Target sequence, pyocin activator protein PrtN: MSNTFAMLLAKHKATSLSLTEVREGYFPHLKTDKSLRALITKGEIKLPTFKAHPSRVAPLRVRVEDLATYLDTQAQTAA

Starting binder sequence, a 113-residue nanobody (VHH): QVQLQESGGGLVQPGGSLRLSCAASGTDASFINVGWYRQAPGKERELVASINVLGVASYAESVEGRFTISRDNVKNTLYLQMNSLKPEDTAMYYCRDFVSKSWGQGTQVTVSS

Modelled complex:
């Protein structure tokens, strides 16, 4: 378990987050969930998403492990 | 419960500098993703800068190159170094902990023409 993943788990006390929680907590410059979703779909934000059940309208979620990987990757490219 | 307290605001001439501080206290006060907002009279609050747990910073275009965000994880303190200040930087500046969704009370920055 990465240090980043452990920190996020301890803070959120959850293994996944809603797309809204991810946007508000980690992409605050994005004003709408639609904007975040579009960037993820285009591959500009490399962040895997999933649905808790099969449905065209089911809300997207993000695994905290994948968010931690995203943050670690971003830190490498920012150096 | 996270409480945030800003300080360091004041009156400064155009071209001057100020350093803002935001101290966090309370249970679970460690920062993950934090930033500075500002609100000028009659305007909406806008994101100025943010920094994540790994030290990666982002800036609004209007302040990039002039402002520097930093954090001290031992002291649970967030900083904003503001250089080359302009009258349009005049605003109330707020600290935001994005994960806890906490706001500070604000500190006024006034850049006199």
């Amino acid at each position: 378990m990465s240090n980043t993943f452990a920190m996020l788990l301890a803070k959120h006390k959850a293994t996944s987050l809603s797309l809204t929680e991810v946007r508000e907590g980690y992409f605050p410059h994005l004003k709408t969930d639609k904007s975040l979703r579009a960037l993820i779909t285009k591959g500009e934000i490399k962040l895997p998403t999933f649905k808790a059940h099969p449905s065209r309208v089911a809300p997207l979620r993000v695994r905290v492990e994948d968010l931690a990987t995203y943050l670690d990757t971003q830190a490498q490219t920012a150096a | 419960q996270v409480q945030l307290q800003e300080s360091g605001g004041g009156l400064v001439q155009p071209g001057g500098s100020l350093r803002l501080s935001c101290a966090a206290s309370g249970t679970d006060a460690s920062f993950i993703n934090v930033g500075w907002y500002r609100q000028a009279p009659g305007k909406e609050r806008e994101l100025v800068a943010s920094i994540n747990v790994l030290g990666v910073a982002s800036y609004a275009e209007s302040v990039e190159g002039r402002f520097t965000i930093s954090r001290d994880n031992v002291k649970n303190t967030l900083y904003l170094q503001m250089n080359s200040l302009k009258p349009e930087d005049t605003a109330m500046y707020y600290c935001r902990d994005f994960v806890s969704k906490s706001w500070g009370q604000g500190t006024q920055v006034t850049v006199s023409s």

The site on PrtN is mostly helical and draws on three stretches: T4 to K13, E24 to H29, and L71 to A78. Numbering runs sequentially along each chain, with no antibody scheme. Every structure and effect described here is computed by a model that predicts and rates the interface, and none is measured. Each candidate makes one swap in the binder and is compared with the current lead, initially the starting design.

## Candidate 1: D28S

In CDR1, binder D28 rests against target K11, forming a salt bridge and a backbone hydrogen bond with it. What does D28S do?

Prediction: Modelled binding is much weaker, and the nanobody cannot be placed reliably. Serine is shorter and uncharged, so losing the attraction to lysine is the likely cause.

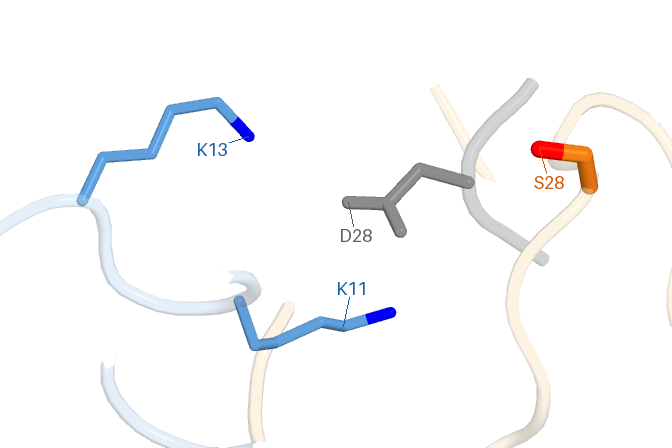
D28S overlaid on the earlier design's pose, with the old side chain gray, the new one orange, and target K11 and K13 blue. These views use one predicted model apiece and draw its polar contacts as dashes; the text follows the consensus of the predictions, so the two can differ.

## Candidate 2: L54W

Binder L54, in CDR2, lies against target L71, D72 and A75. How does L54W fare?

Prediction: Computed binding weakens sharply, leaving no trustworthy arrangement of the complex. Tryptophan's double ring may be too bulky for this spot on the helix.

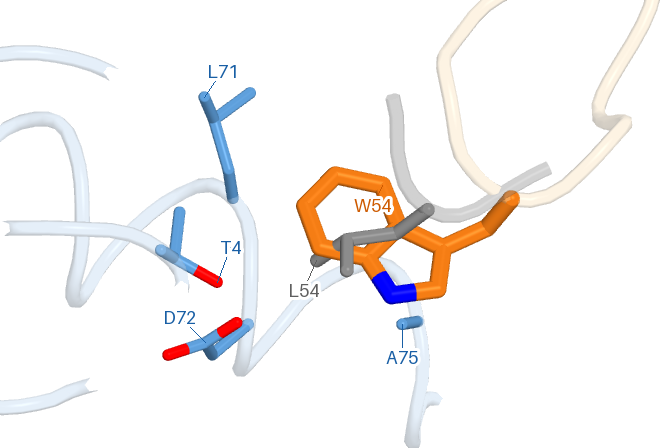
L54W beside target T4, L71, D72 and A75.

## Candidate 3: F98Y

In CDR3, binder F98 covers target G25 and P28. What follows from F98Y?

Prediction: The swap gives far weaker predicted binding and an uncertain placement. Tyrosine adds only a hydroxyl, which suggests that this position lacks room or a partner for a polar group.

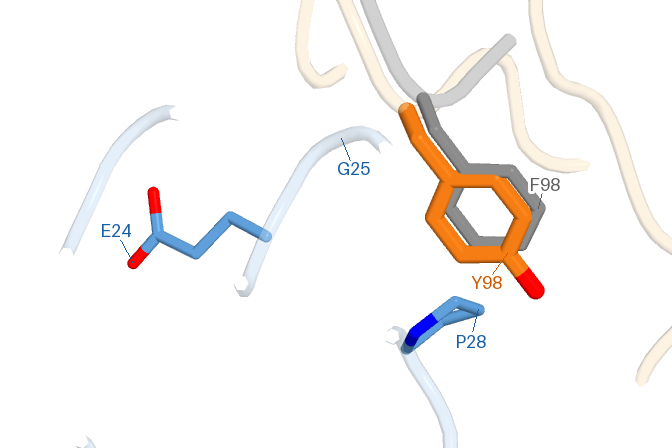
F98Y with target E24, G25 and P28.

## Candidate 4: S30F

Binder S30, in CDR1, makes a backbone hydrogen bond to target K11. What happens with S30F?

Prediction: Modelled binding is stronger, and this candidate becomes the current lead. F30 keeps the hydrogen bond and lies against target A10 and K11. Elsewhere, binder I32 gains target M7, while binder framework residue L47 loses target P28 and H29. The ring probably helps by covering alanine's methyl group and the hydrocarbon stem of lysine.

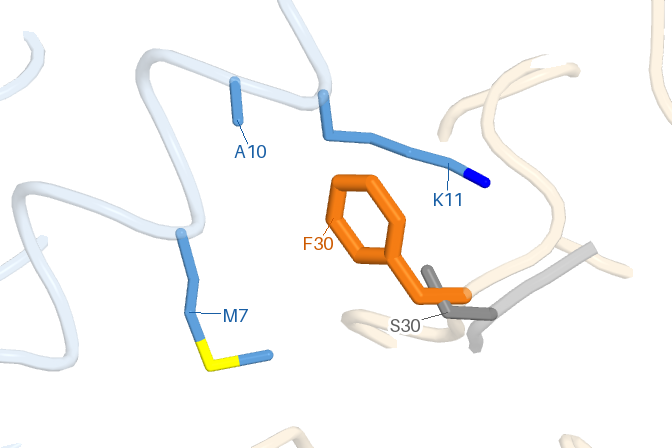
S30F near target M7, A10 and K11.

## Candidate 5: F30H

Binder F30 now touches target A10 and K11, with a backbone hydrogen bond to the latter. How does F30H compare?

Prediction: Binding is predicted to be weaker, so F30 stays. Histidine retains both interactions with K11 but loses A10. Binder L47 regains target P28 and H29, and binder V56 meets target Q74, without making up the difference. A smaller, more polar ring probably covers this patch less well.

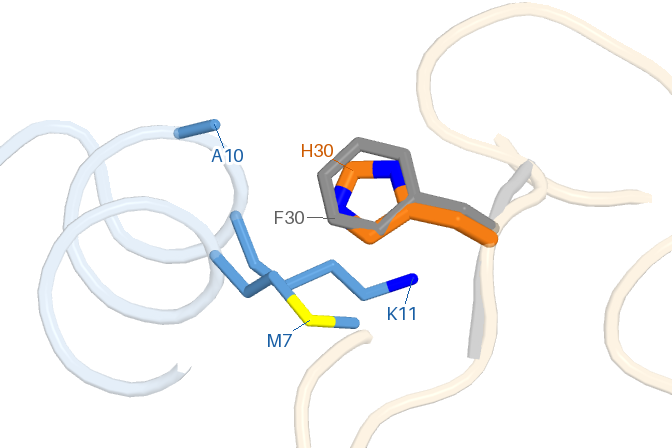
F30H alongside target M7, A10 and K11.

## Candidate 6: I32Q

Binder I32, in CDR1, nestles among target M7, L8, K11 and Y26. What is the effect of I32Q?

Prediction: Expected binding is much weaker, with no dependable binding position. Glutamine likely puts a polar amide into a mostly greasy setting, where shedding its water is costly.

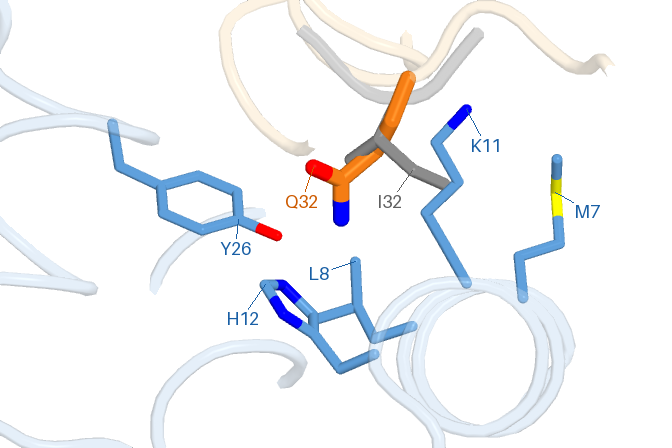
I32Q overlaid on the earlier pose, among target M7, L8, K11, H12 and Y26.

## Candidate 7: N33Y

In CDR1, binder N33 hydrogen-bonds to the backbone of target G25. What does N33Y bring?

Prediction: Computed binding becomes far weaker. Tyrosine leans on target Y26, but the hydrogen bond disappears. The aromatic contact apparently cannot replace a short, well-aimed polar link.

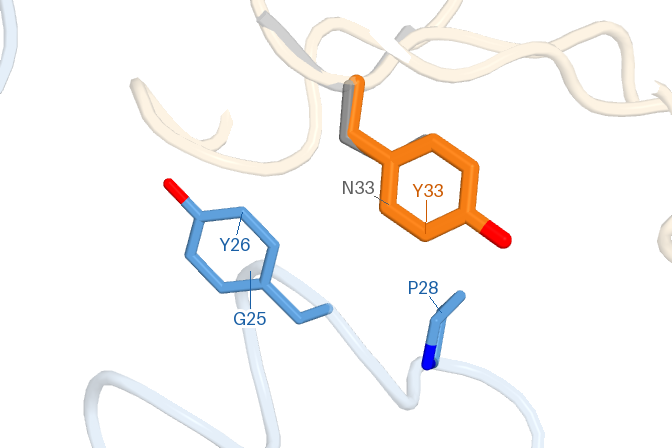
N33Y with target G25, Y26 and P28.

## Candidate 8: I32S

The current lead still has I32 against target M7, L8, K11 and Y26. How does I32S turn out?

Prediction: Serine leaves modelled binding much weaker and the docking uncertain. Small and polar, it probably fails to fill the hydrophobic space that isoleucine occupies.

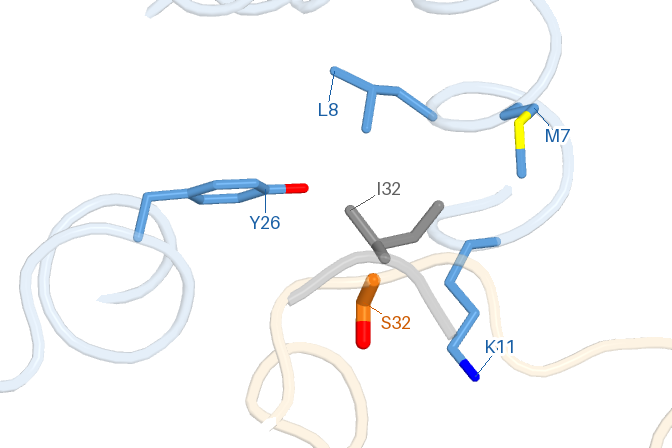
I32S superimposed on the earlier pose, with target M7, L8, K11 and Y26.

## Candidate 9: D97G

Binder D97, in CDR3, forms a salt bridge with target K11. What results from D97G?

Prediction: Much weaker binding is expected, and no reliable complex emerges. Glycine removes the negative charge and may also loosen the loop, two effects this swap cannot separate.

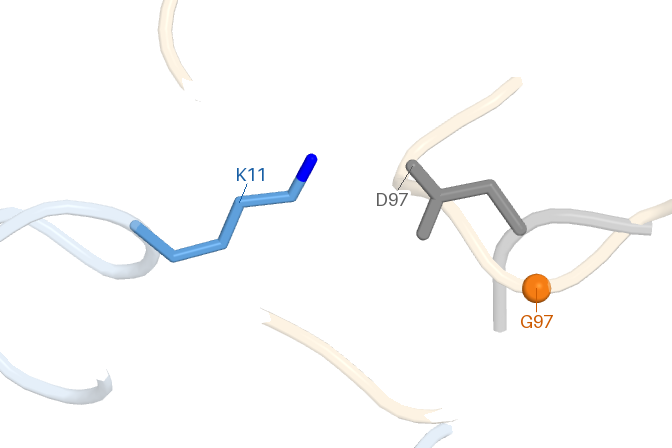
D97G laid onto the earlier pose, beside target K11.

## Candidate 10: A29S

Binder A29, in CDR1, only grazes target K11. What does A29S do?

Prediction: Modelled binding is essentially unchanged, and the current lead keeps alanine. Serine brushes K11 just as lightly, so its hydroxyl seems to have little to gain or disturb.

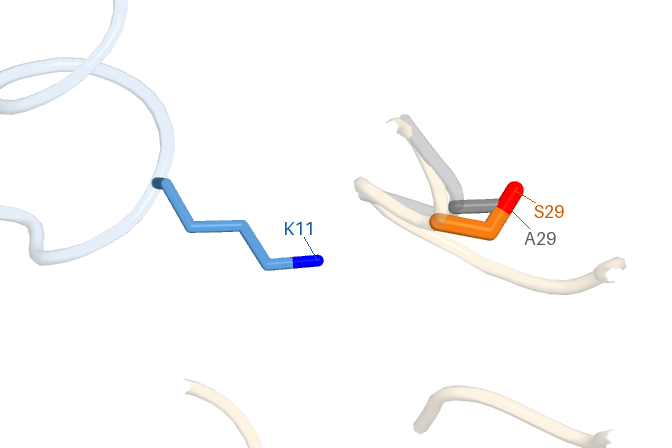
A29S near target K11.

## Candidate 11: F98Q

The ring of binder F98 sits on target G25 and P28. How does F98Q compare?

Prediction: Binding is computed to be far weaker. Glutamine still reaches both residues, so the contacts alone do not explain the drop. Plausibly, a flat nonpolar ring matches glycine and proline better than a flexible amide does.

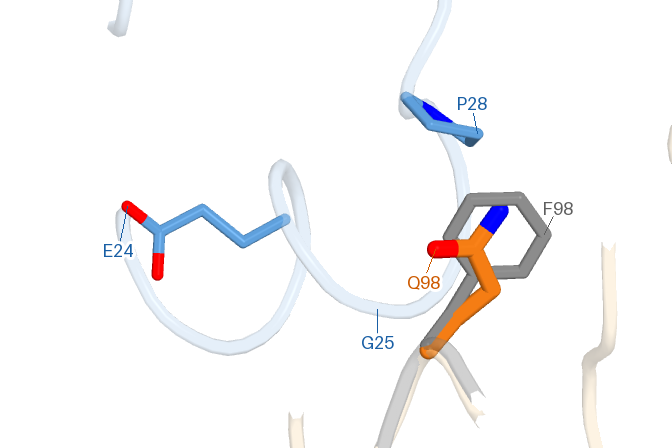
F98Q beside target E24, G25 and P28.

## Candidate 12: I32W

Binder I32 contacts target M7, L8, K11 and Y26. What happens with I32W?

Prediction: The result is much weaker predicted binding, without a credible placement. Tryptophan is hydrophobic but probably too large. Taken with glutamine and serine, it suggests that this position needs both nonpolar character and a particular size.

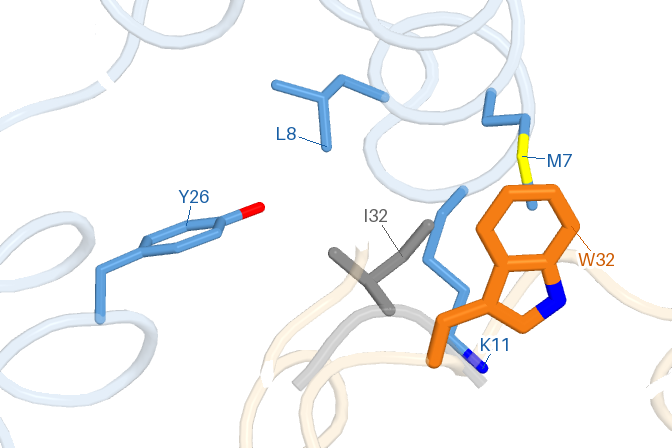
I32W overlaid on the earlier pose, among target M7, L8, K11 and Y26.

## Candidate 13: V56Q

In CDR2, binder V56 rests on target A75 and A78. What is the effect of V56Q?

Prediction: Computed binding is weaker. Glutamine touches target Q74 and A75 and hydrogen-bonds to the Q74 backbone, but gives up A78. Binder L47 also picks up target P28. A compact nonpolar group may suit the alanines well enough to outweigh these additions.

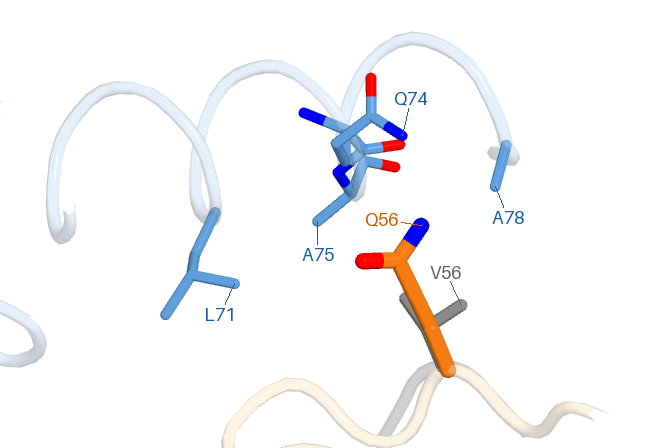
V56Q with target L71, Q74, A75 and A78.

## Candidate 14: L54F

Binder L54 meets the target helix at L71, D72 and A75. How does L54F fare?

Prediction: Modelled binding weakens greatly. Phenylalanine keeps the same partners and binder L47 gains target P28, but binder V56 loses target A75. The rigid ring may nudge the neighbouring part of CDR2 off the helix.

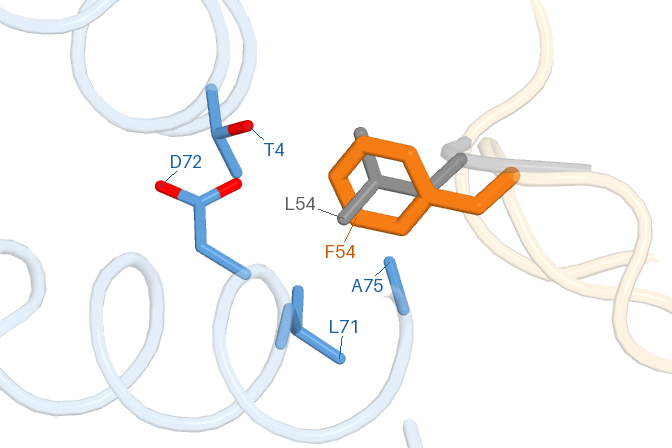
L54F beside target T4, L71, D72 and A75.

## Candidate 15: V99I

Binder V99, in CDR3, sits against target K11, H12 and Y26. What follows from V99I?

Prediction: Stronger binding is predicted, and the current lead now carries both S30F and V99I. Isoleucine keeps valine's partners and also reaches target G25. Its extra carbon probably fills a small gap while preserving the branched, nonpolar shape.

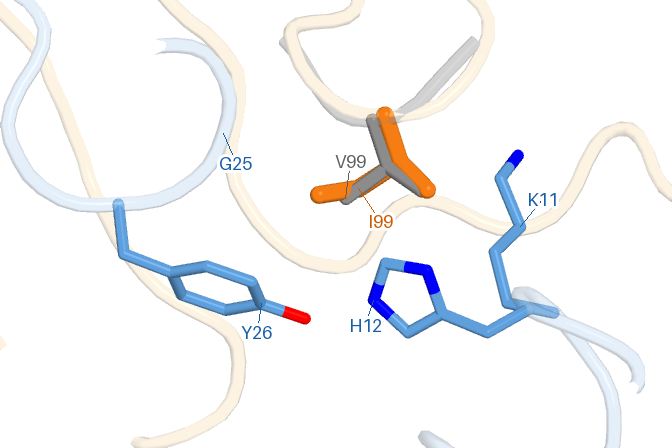
V99I among target K11, H12, G25 and Y26.

## Candidate 16: L54F with I99

With I99 in place, binder L54 still touches target L71, D72 and A75. What does L54F do in this background?

Prediction: Expected binding is again much weaker. The ring adds target T4 to leucine's partners, but binder V56 loses target A75 and A78. Together with the tryptophan result, this points to aromatic bulk disturbing how CDR2 sits.

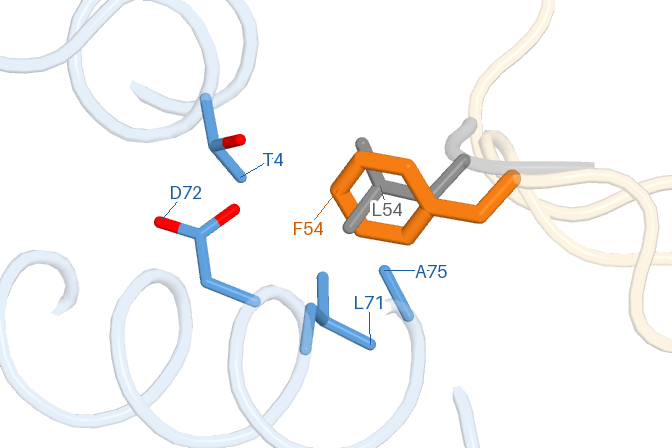
L54F with target T4, L71, D72 and A75.

## Candidate 17: F98R

Binder F98 lies over target G25 and P28, close to the target's acidic E24. How does F98R turn out?

Prediction: Arginine makes computed binding far weaker, and the nanobody's position becomes uncertain. Any attraction to E24 apparently fails to repay the loss of the ring. All the replacements tried here are more polar than phenylalanine, which may be their shared drawback.

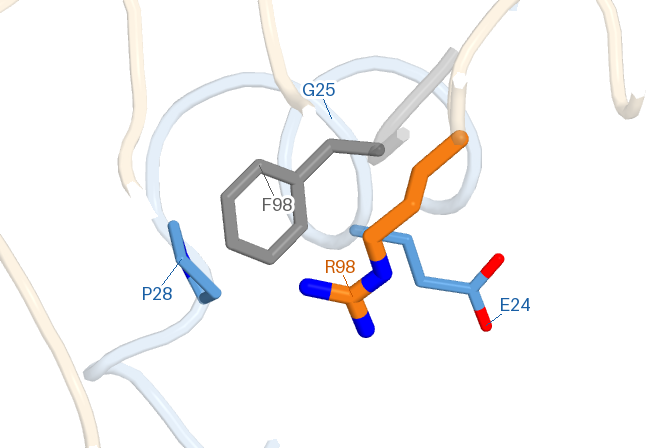
F98R near target E24, G25 and P28.

## Candidate 18: F30V

Binder F30 covers target A10 and K11 and makes a backbone hydrogen bond to K11. What does F30V bring?

Prediction: Modelled binding is weaker, so the current lead stands. Valine keeps only the hydrogen bond, and binder I32 loses target L8. Like serine and histidine, valine misses A10, suggesting that reach matters as well as hydrophobicity.

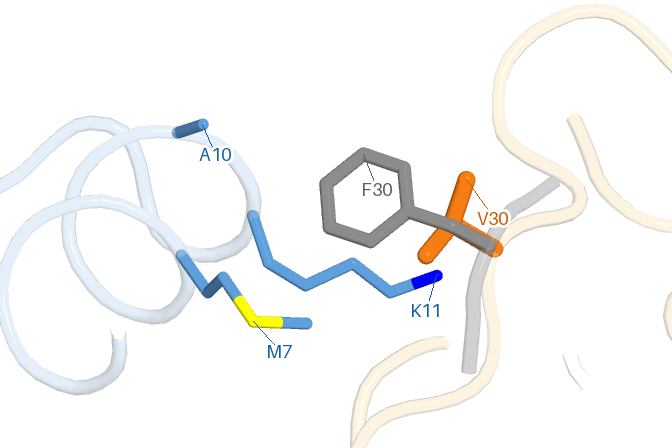
F30V alongside target M7, A10 and K11.

## The final design

The best design overall is candidate 15, which combines S30F and V99I. Its predicted binding is much stronger than that of the starting design, and its interface is modelled with confidence.

Final sequence: QVQLQESGGGLVQPGGSLRLSCAASGTDAFFINVGWYRQAPGKERELVASINVLGVASYAESVEGRFTISRDNVKNTLYLQMNSLKPEDTAMYYCRDFISKSWGQGTQVTVSS

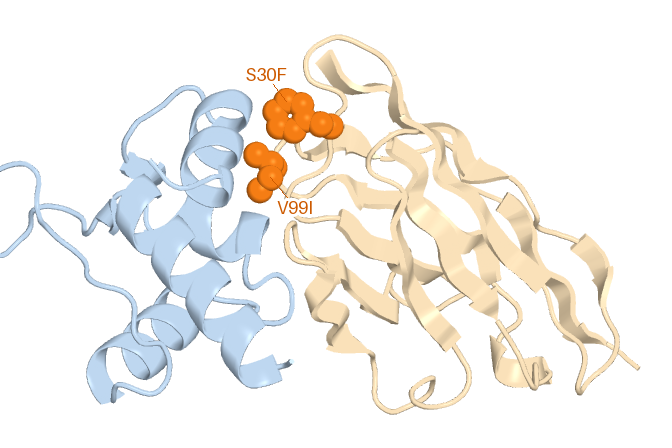
The whole final complex, with the target pale blue, the binder pale orange, and the side chains changed by S30F and V99I as orange spheres.

## What PrtN wants from a binder

The predictions favor closely fitted nonpolar side chains around target K11. In the binder, that means phenylalanine at 30 to reach target A10, isoleucine at 32 among target M7, L8 and Y26, and isoleucine at 99 against target H12, G25 and Y26. Binder position 98 does best with a plain phenyl ring over target G25 and P28. Along the target helix from L71 to A78, the aliphatic binder residues L54 and V56 are preferred.

The predictions also favor keeping the polar anchors. In the final model, binder D97 pairs with target K11, while binder D28 forms a salt bridge with target K13 and keeps its backbone hydrogen bond to K11. Binder N33 holds the backbone of target G25. Binder position 29, by contrast, accepts alanine or serine about equally.

The changes to avoid in the binder, by these predictions, are removing the acids at 28 or 97, adding polarity at 30, 32, 56 or 98, shortening the side chain at 30, and placing bulky aromatics at 32, 33 or 54. An added contact is not enough by itself: both swaps that strengthen predicted binding extend a residue's nonpolar reach while preserving the interactions it already makes.